The target is a bacterial thioredoxin family protein.

Target sequence: MPTPRIELLWWPGCPSHPRAKTMLAEALREHGLDPERIEARQVLTLEEARAEAFVGSPTIRISGVDIAPPDDPTPALTCRLYFDRDGRPGPLPDPRDLRDALDRAISTA

Starting binder sequence: SSERYRRLVRKYPQQGDALEEARKRFSPAEFEEILRYLEELLEEPGISDAEVESLFQQLKERARRR

Modelled complex:
């Protein structure tokens, strides 16, 4: 079974990235995938954000698709404001959205 | 209505429309939780004007989808 591409893009001005990496690693392990395959990339400048289509930190992409697609795709060096499935705001996407994205990527590979 | 709402409107007067839209679209309990978290992010030392603008734009877009 091919491993889907796993990307974690982050900006150091937003302190949530260690928690994002931990959450991503847990979800990968639950799916039998190796967390060492996470492609973590730091985004430091607006030029880099434009090149990556980075809308804020953290961004998690599975097979090139943002697990919580932004409403506004404008590149930015900022924290993302995520809302979980209960409508609660936070620094990270809902783990259930991550799990569903991994399920889809594995089933279509 | 909350002290937090009044504090945010006073500190970010150009963002009054985003805050009012969110107040109308979310339940009172949801709105208070959102404002608490937003204030935490906005109080981060060294936050730039661009970051502030982005956070309020994100809130506005979420409220419109509510």
């Amino acid at each position: 079974m091919p491993t889907p591409r796993i990307e974690l893009l982050w900006w150091p001005g937003c302190p949530s990235h260690p928690r994002a990496k931990t959450m991503l690693a847990e979800a990968l392990r639950e799916h039998g995938l190796d967390p060492e395959r996470i492609e973590a990339r730091q985004v430091l400048t607006l030029e880099e954000a434009r090149a990556e289509a980075f809308v804020g930190s953290p961004t998690i992409r599975i097979s090139g698709v943002d697990i919580a697609p932004p409403d506004d795709p404008t590149p930015a060096l900022t924290c993302r404001l995520y809302f979980d499935r209960d409508g609660r705001p936070g620094p990270l996407p809902d783990p259930r959205d991550l799990r569903d994205a991994l399920d889809r990527a594995i089933s279509t590979a | 209505s909350s002290e937090r709402y009044r504090r945010l409107v006073r500190k970010y007067p150009q963002q009054g429309d985003a805050l009012e839209e969110a107040r109308k679209r979310f339940s009172p309990a949801e709105f208070e939780e959102i404002l608490r978290y937003l204030e935490e992010l906005l109080e981060e030392p060294g936050i730039s004007d661009a970051e502030v603008e982005s956070l309020f734009q994100q809130l506005k877009e979420r409220a419109r989808r509510r």

All structures and binding effects described here are computed predictions, not measurements.

## Variant 1: E30R

Should the binder carry E30R, its predicted affinity for the target rises sharply. In helix 3, E30 has no lasting contact, whereas R30 hydrogen-bonds to the backbone of target D86 and G87 and rests against G87 and R88. These gains appear to outweigh the nearby positive charge of target R88, the loss of its salt bridge with binder E33, and the loss of binder R65's packing on target D71. This variant becomes the reference, the best design so far, on which new substitutions are made.

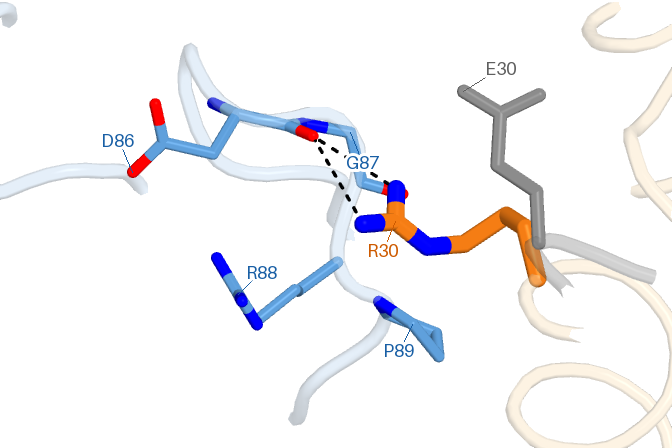
E30R is shown with the old side chain in gray, the new one in orange, and target D86, G87, R88 and P89 in blue. These views use one predicted model apiece and draw its polar contacts as dashes; the text follows the consensus of the predictions, so the two can differ.

## Variant 2: I34L

It seems that I34L, placed in the reference, is very unfavorable to predicted binding. Leucine keeps this helix 3 position's contacts with target F83 and P89 and adds L81, while binder F26 also reaches target F83. The added contacts do not explain the decline.

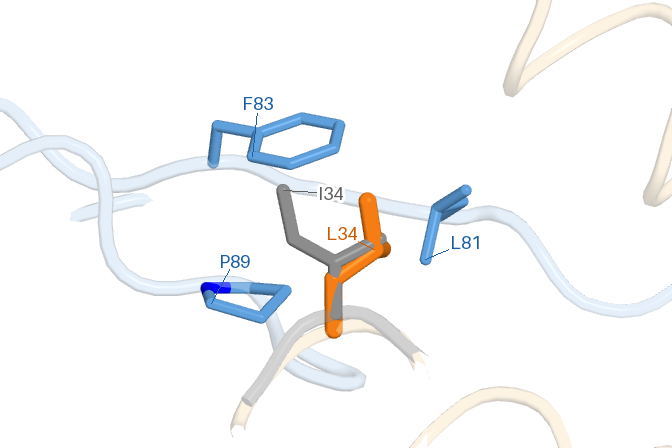
I34L is shown beside target L81, F83 and P89.

## Variant 3: L41I

L41I is worth a look, because it is predicted to impair binding. In helix 3, L41 lies against target C79, but isoleucine holds no steady contact. Branching closer to the backbone probably leaves it poorly shaped to reach the cysteine.

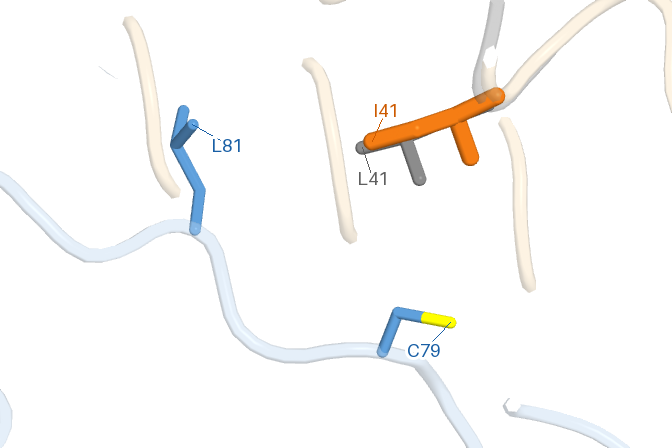
L41I is shown with target C79 and L81.

## Variant 4: E61A

Of the reference and the E61A variant, the better predicted binder is the variant. In helix 4, E61 sits against target D71. Alanine touches both D71 and D72, and binder R62 gains a salt bridge to target D71. Removing a negative charge beside two aspartates likely relieves repulsion. E61A joins E30R in the reference.

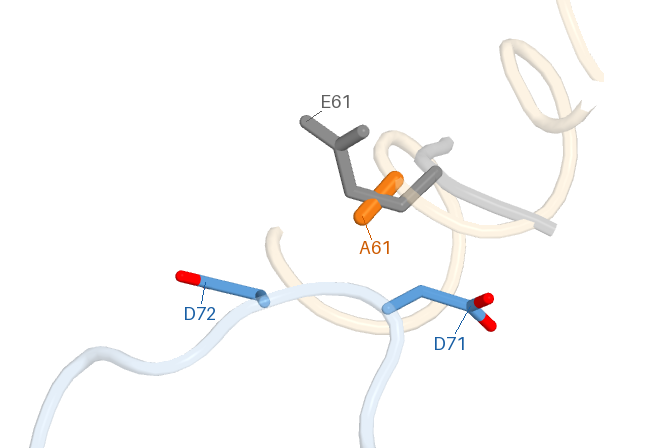
E61A is shown beside target D71 and D72.

## Variant 5: Q58L

When Q58L is modeled, the complex is greatly destabilized. From helix 4, Q58 hydrogen-bonds to the backbone of target C79 and L81 and packs against R80 and L81. Leucine touches target L81 and F83, but its side chain cannot form those bonds.

Binder Y37 and L41 gain contacts, yet binder E51 and S54 leave target W11 and T78, and binder R62 loses its salt bridge. This suggests that the glutamine holds helix 4 in position.

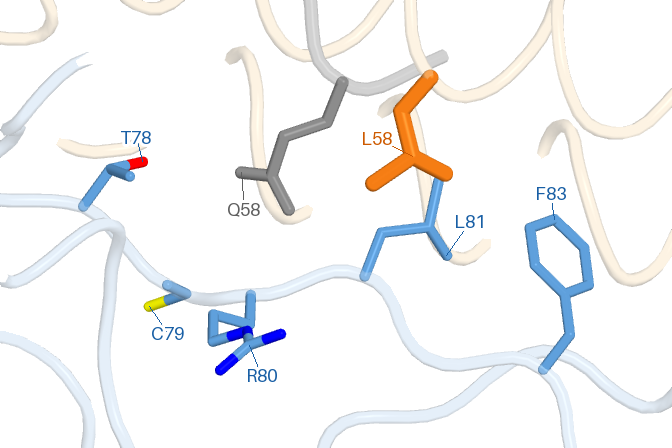
Q58L is shown with target T78, C79, R80, L81 and F83.

## Variant 6: E33Y and Q58L

Should the binder carry E33Y and Q58L, its predicted affinity falls steeply. In the reference, binder E33 forms a salt bridge with target R88 and touches P89. The variant cannot be placed reliably on the target, so its contacts are unknown. Q58L is damaging alone, which leaves the effect of E33Y unresolved.

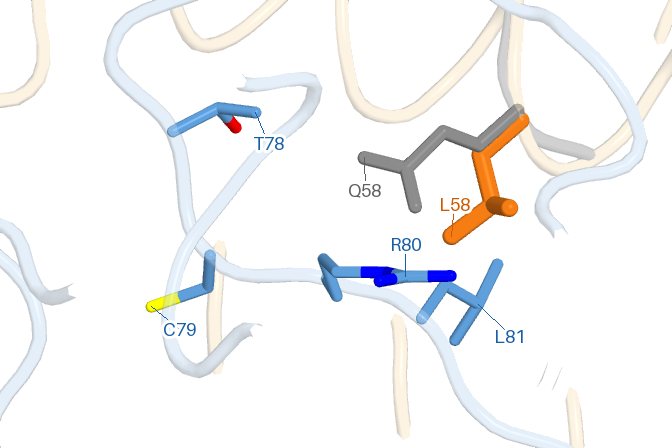
Q58L is shown near target T78 through L81, with the variant overlaid on the reference pose.

## Variant 7: L55Q and Q58M

It seems that L55Q and Q58M together are highly unfavorable to predicted binding. Binder L55 only grazes target T78, C79 and L81, and no dependable binding arrangement emerges for the variant. Losing the Q58 amide is a plausible cause, although making position 55 polar may also contribute.

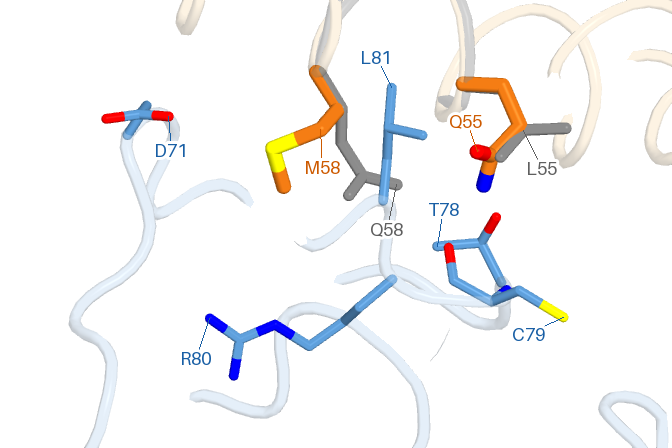
Q58M and L55Q are overlaid on the reference pose near target D71 and T78 through L81.

## Variant 8: E51Q

E51Q is worth a look, because it hardly moves predicted binding. In helix 4, E51 lies against target W11 and T78, and glutamine retains only the W11 contact. The negative charge appears dispensable in this setting. The reference keeps E51.

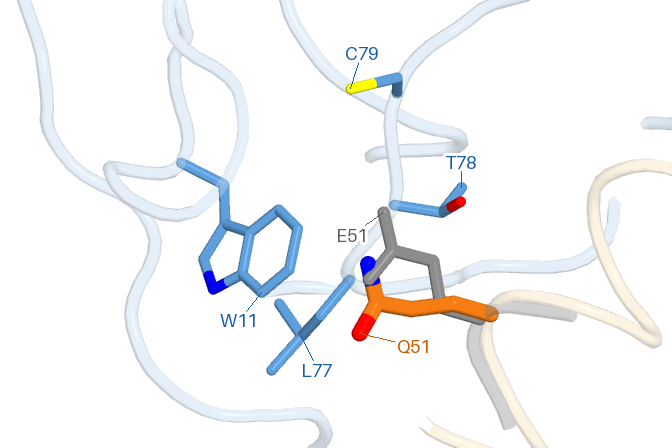
E51Q is shown with target W11, L77, T78 and C79.

## Variant 9: E51N and R62L

Between the reference and the variant with E51N and R62L, the reference is predicted to bind far better. Binder N51 stays on target W11 and exchanges the T78 contact for a hydrogen bond to the L77 backbone. Binder L62 touches target L81 as well as F83 but gives up the salt bridge to D71, which also loses contact with binder A61. Releasing that acidic loop may be costly, though neither substitution is tested alone.

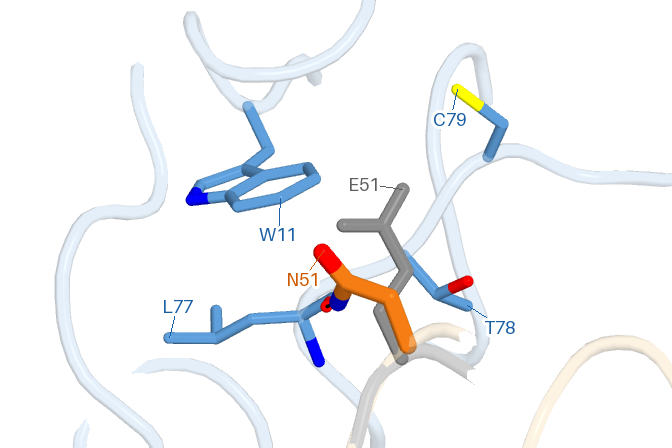
E51N is shown with target W11, L77, T78 and C79.

## Variant 10: Q58E

When Q58E is modeled, the complex is strongly destabilized. The bonds to target C79 and L81 give way to one with the D71 backbone, placing the glutamate near a like charge. Binder Y37 and E51 gain backbone bonds, but the helix 4 contacts lost with Q58L disappear again. Glutamate has nearly the shape of glutamine, so the amide's ability to donate hydrogen bonds is probably what matters.

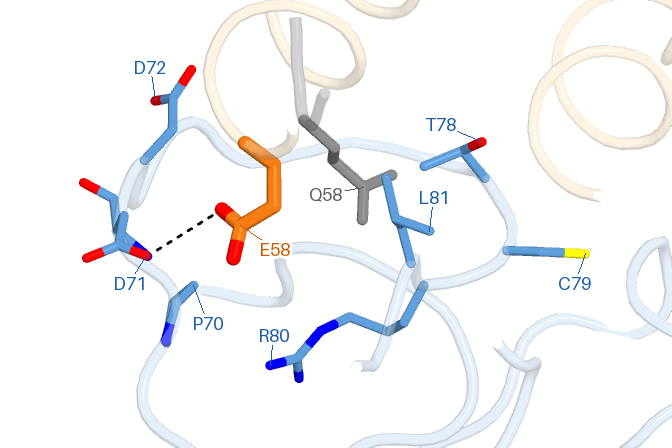
Q58E is shown with target P70 through D72 and T78 through L81.

## Variant 11: I34Y and R65Y

Should the binder carry I34Y and R65Y, its affinity is expected to drop substantially. Binder Y34 still meets target F83 and P89, while Y65, in a binder loop, replaces a salt bridge to target D71 with simple packing. Binder L55 and Q57 gain contacts, but binder R30 loses its bond to target G87. Either the bulk at 34 or the lost charge at 65 could be responsible.

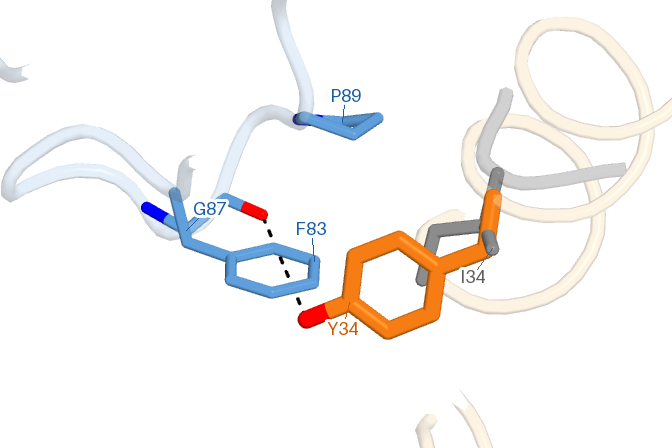
I34Y is shown beside target F83, G87 and P89.

## Variant 12: I34Y and S54H

It seems that I34Y with S54H is very unfavorable to modeled binding. Binder Y34 again contacts target F83 and P89. In helix 4, H54 keeps the serine's contact with target T78, adds A76 and bonds to the V55 backbone. Meanwhile, binder Q58 trades its bond to target C79 for one to D72, and binder E51 leaves target W11. The larger side chains may displace helix 4, but their effects cannot be separated.

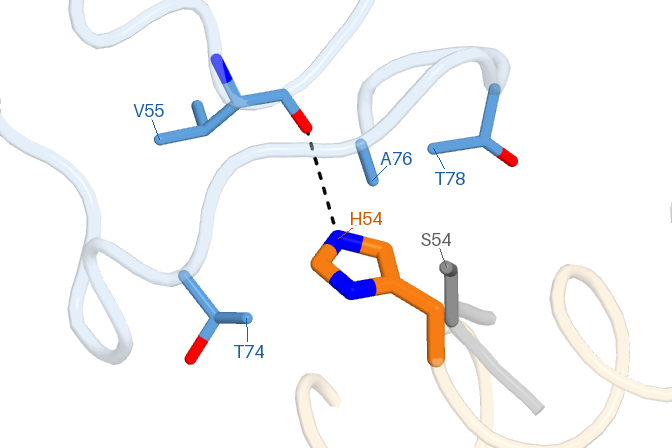
S54H is shown with target V55, T74, A76 and T78.

## Variant 13: Y37D and A61E

The pairing of Y37D and A61E is worth a look, because it is predicted to impair binding severely. In helix 3, Y37 covers target L81, P89, G90 and P91, a largely nonpolar patch that should suit aspartate poorly. A61E reverses the earlier helpful substitution beside target D71 and D72. Both may hurt, although the variant's position is too uncertain to assign contacts.

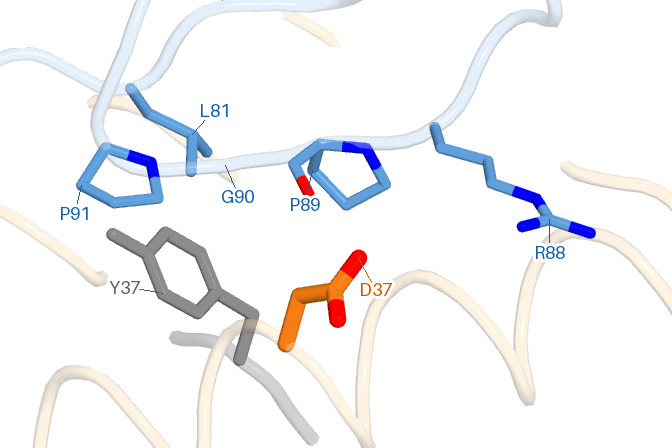
Y37D is shown with target L81 and R88 through P91.

## Variant 14: Y37F and E44R

Of the reference and the variant with Y37F and E44R, the better predicted binder is the variant. Binder F37 preserves the ring's contacts with target L81 and P89 through P91, so the hydroxyl appears unnecessary. In a binder loop, R44 hydrogen-bonds to the backbone of target G13, where E44 has no stable contact. Binder E51 also gains bonds to target T78 and the C79 backbone. Neither substitution can be credited alone, and both enter the reference.

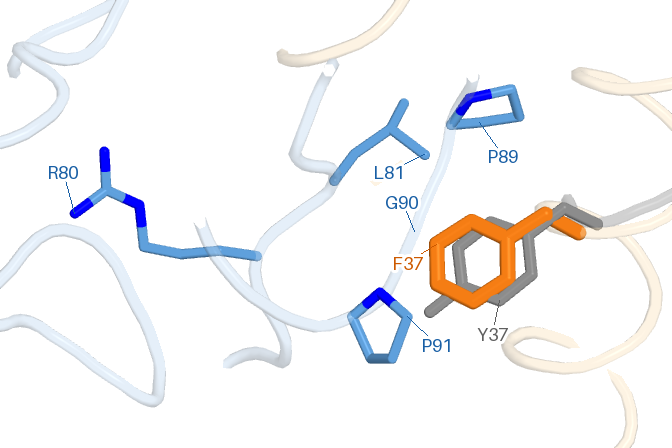
Y37F is shown with target R80, L81, P89, G90 and P91.

## Variant 15: R44L and Q58M

When R44L and Q58M are modeled, the complex is greatly destabilized. Binder L44 loses the bond to target G13 and only brushes P15. Binder M58 touches target C79 and L81 without bonding to their backbone, and binder E51 loses its bonds to target T78 and C79. Nonpolar contact seems a poor replacement for these hydrogen bonds.

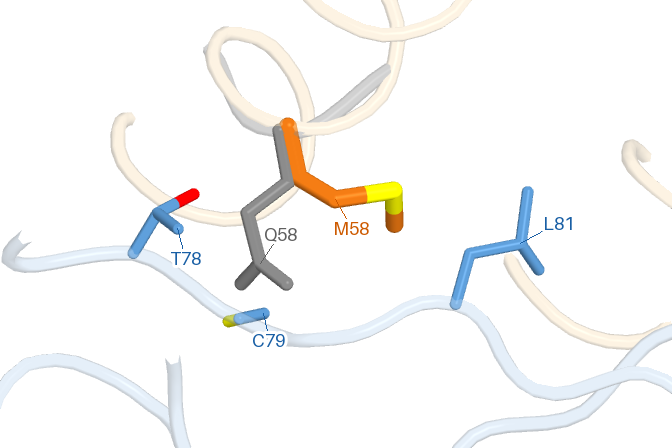
Q58M is shown near target T78, C79 and L81, with the reference overlaid on the variant's pose.

## Variant 16: L55M and A61M

Should the binder carry L55M and A61M, its predicted affinity falls. Binder M55 settles against target C79, which leucine only skims, but binder M61 makes just glancing contact with target D71 and D72. Binder E51 loses its bond to target T78, and binder R62 its salt bridge. The longer side chains may disturb these neighboring polar interactions.

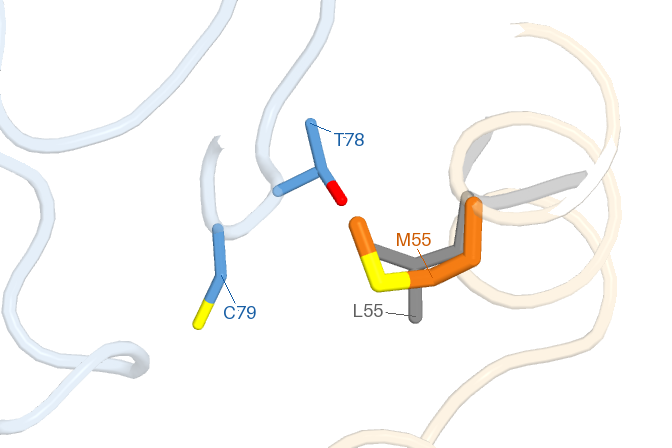
L55M is shown beside target T78 and C79.

## Variant 17: E51D

It seems that E51D makes little difference to predicted binding. Aspartate keeps the packing on target W11 and T78 and the hydrogen bond to T78. The bond to the target C79 backbone is lost, while binder R44 gains contact with that residue, perhaps compensating. The reference retains E51.

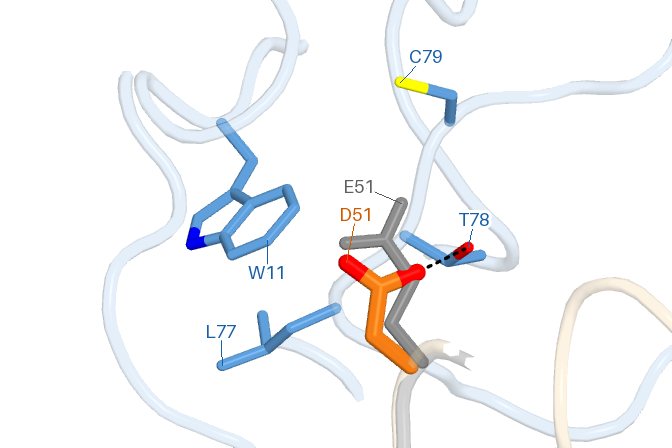
E51D is shown with target W11, L77, T78 and C79.

## Variant 18: L59R and A61R

The pairing of L59R and A61R is worth a look, because it is expected to weaken binding greatly. In the reference, binder L59 rests on target L81 and binder A61 on target D71. No trustworthy placement is found for the variant. A charge against the target's leucine or crowding at position 61 could explain this.

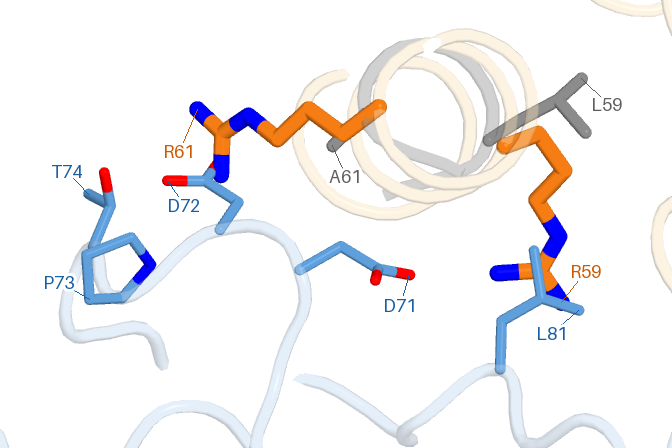
A61R and L59R are overlaid on the reference pose near target D71 through T74 and L81.

## The resulting design

The overall best design is variant 14, which carries E30R, Y37F, E44R and E61A. It is predicted to bind far better than the starting binder, and its interface is modeled with confidence.

Final binder sequence: SSERYRRLVRKYPQQGDALEEARKRFSPARFEEILRFLEELLERPGISDAEVESLFQQLKARARRR

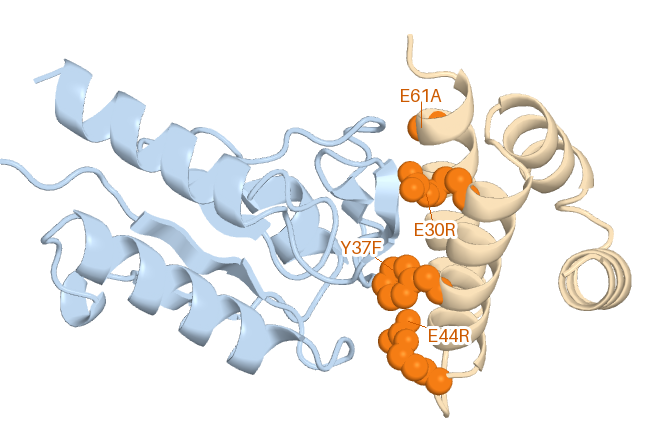
The whole complex is shown with the target in pale blue, the binder in pale orange, and the E30R, Y37F, E44R and E61A side chains as orange spheres.

## What the target wants from a binder

The predictions favor glutamine at binder position 58, bonded to the backbone of target C79 and L81. Every variant that replaces it fares much worse. Around it, they favor nonpolar side chains of particular shapes: binder I34 on target F83 and P89, an aromatic ring at binder 37 over target L81 and P89 through P91, and binder L41 on target C79. Even exchanging leucine and isoleucine at 34 or 41 is costly. Binder L59 on target L81 also looks worth keeping, though it is changed only in a pair.

At the edges, the predictions favor arginine at binder 30, reaching the backbone of target D86 and G87, and possibly at binder 44, reaching target G13. Facing target D71 and D72, they favor a small, neutral residue at binder 61, with binder R62 and R65 supplying salt bridges. Binder position 51, on target W11, accepts glutamate, glutamine or aspartate.

Acidic side chains at binder 58 and 61 are best avoided. Paired substitutions also argue, less directly, against added bulk at binder 34, 54 and 61, charge at 37 and 59, and removing the arginines at 44, 62 and 65.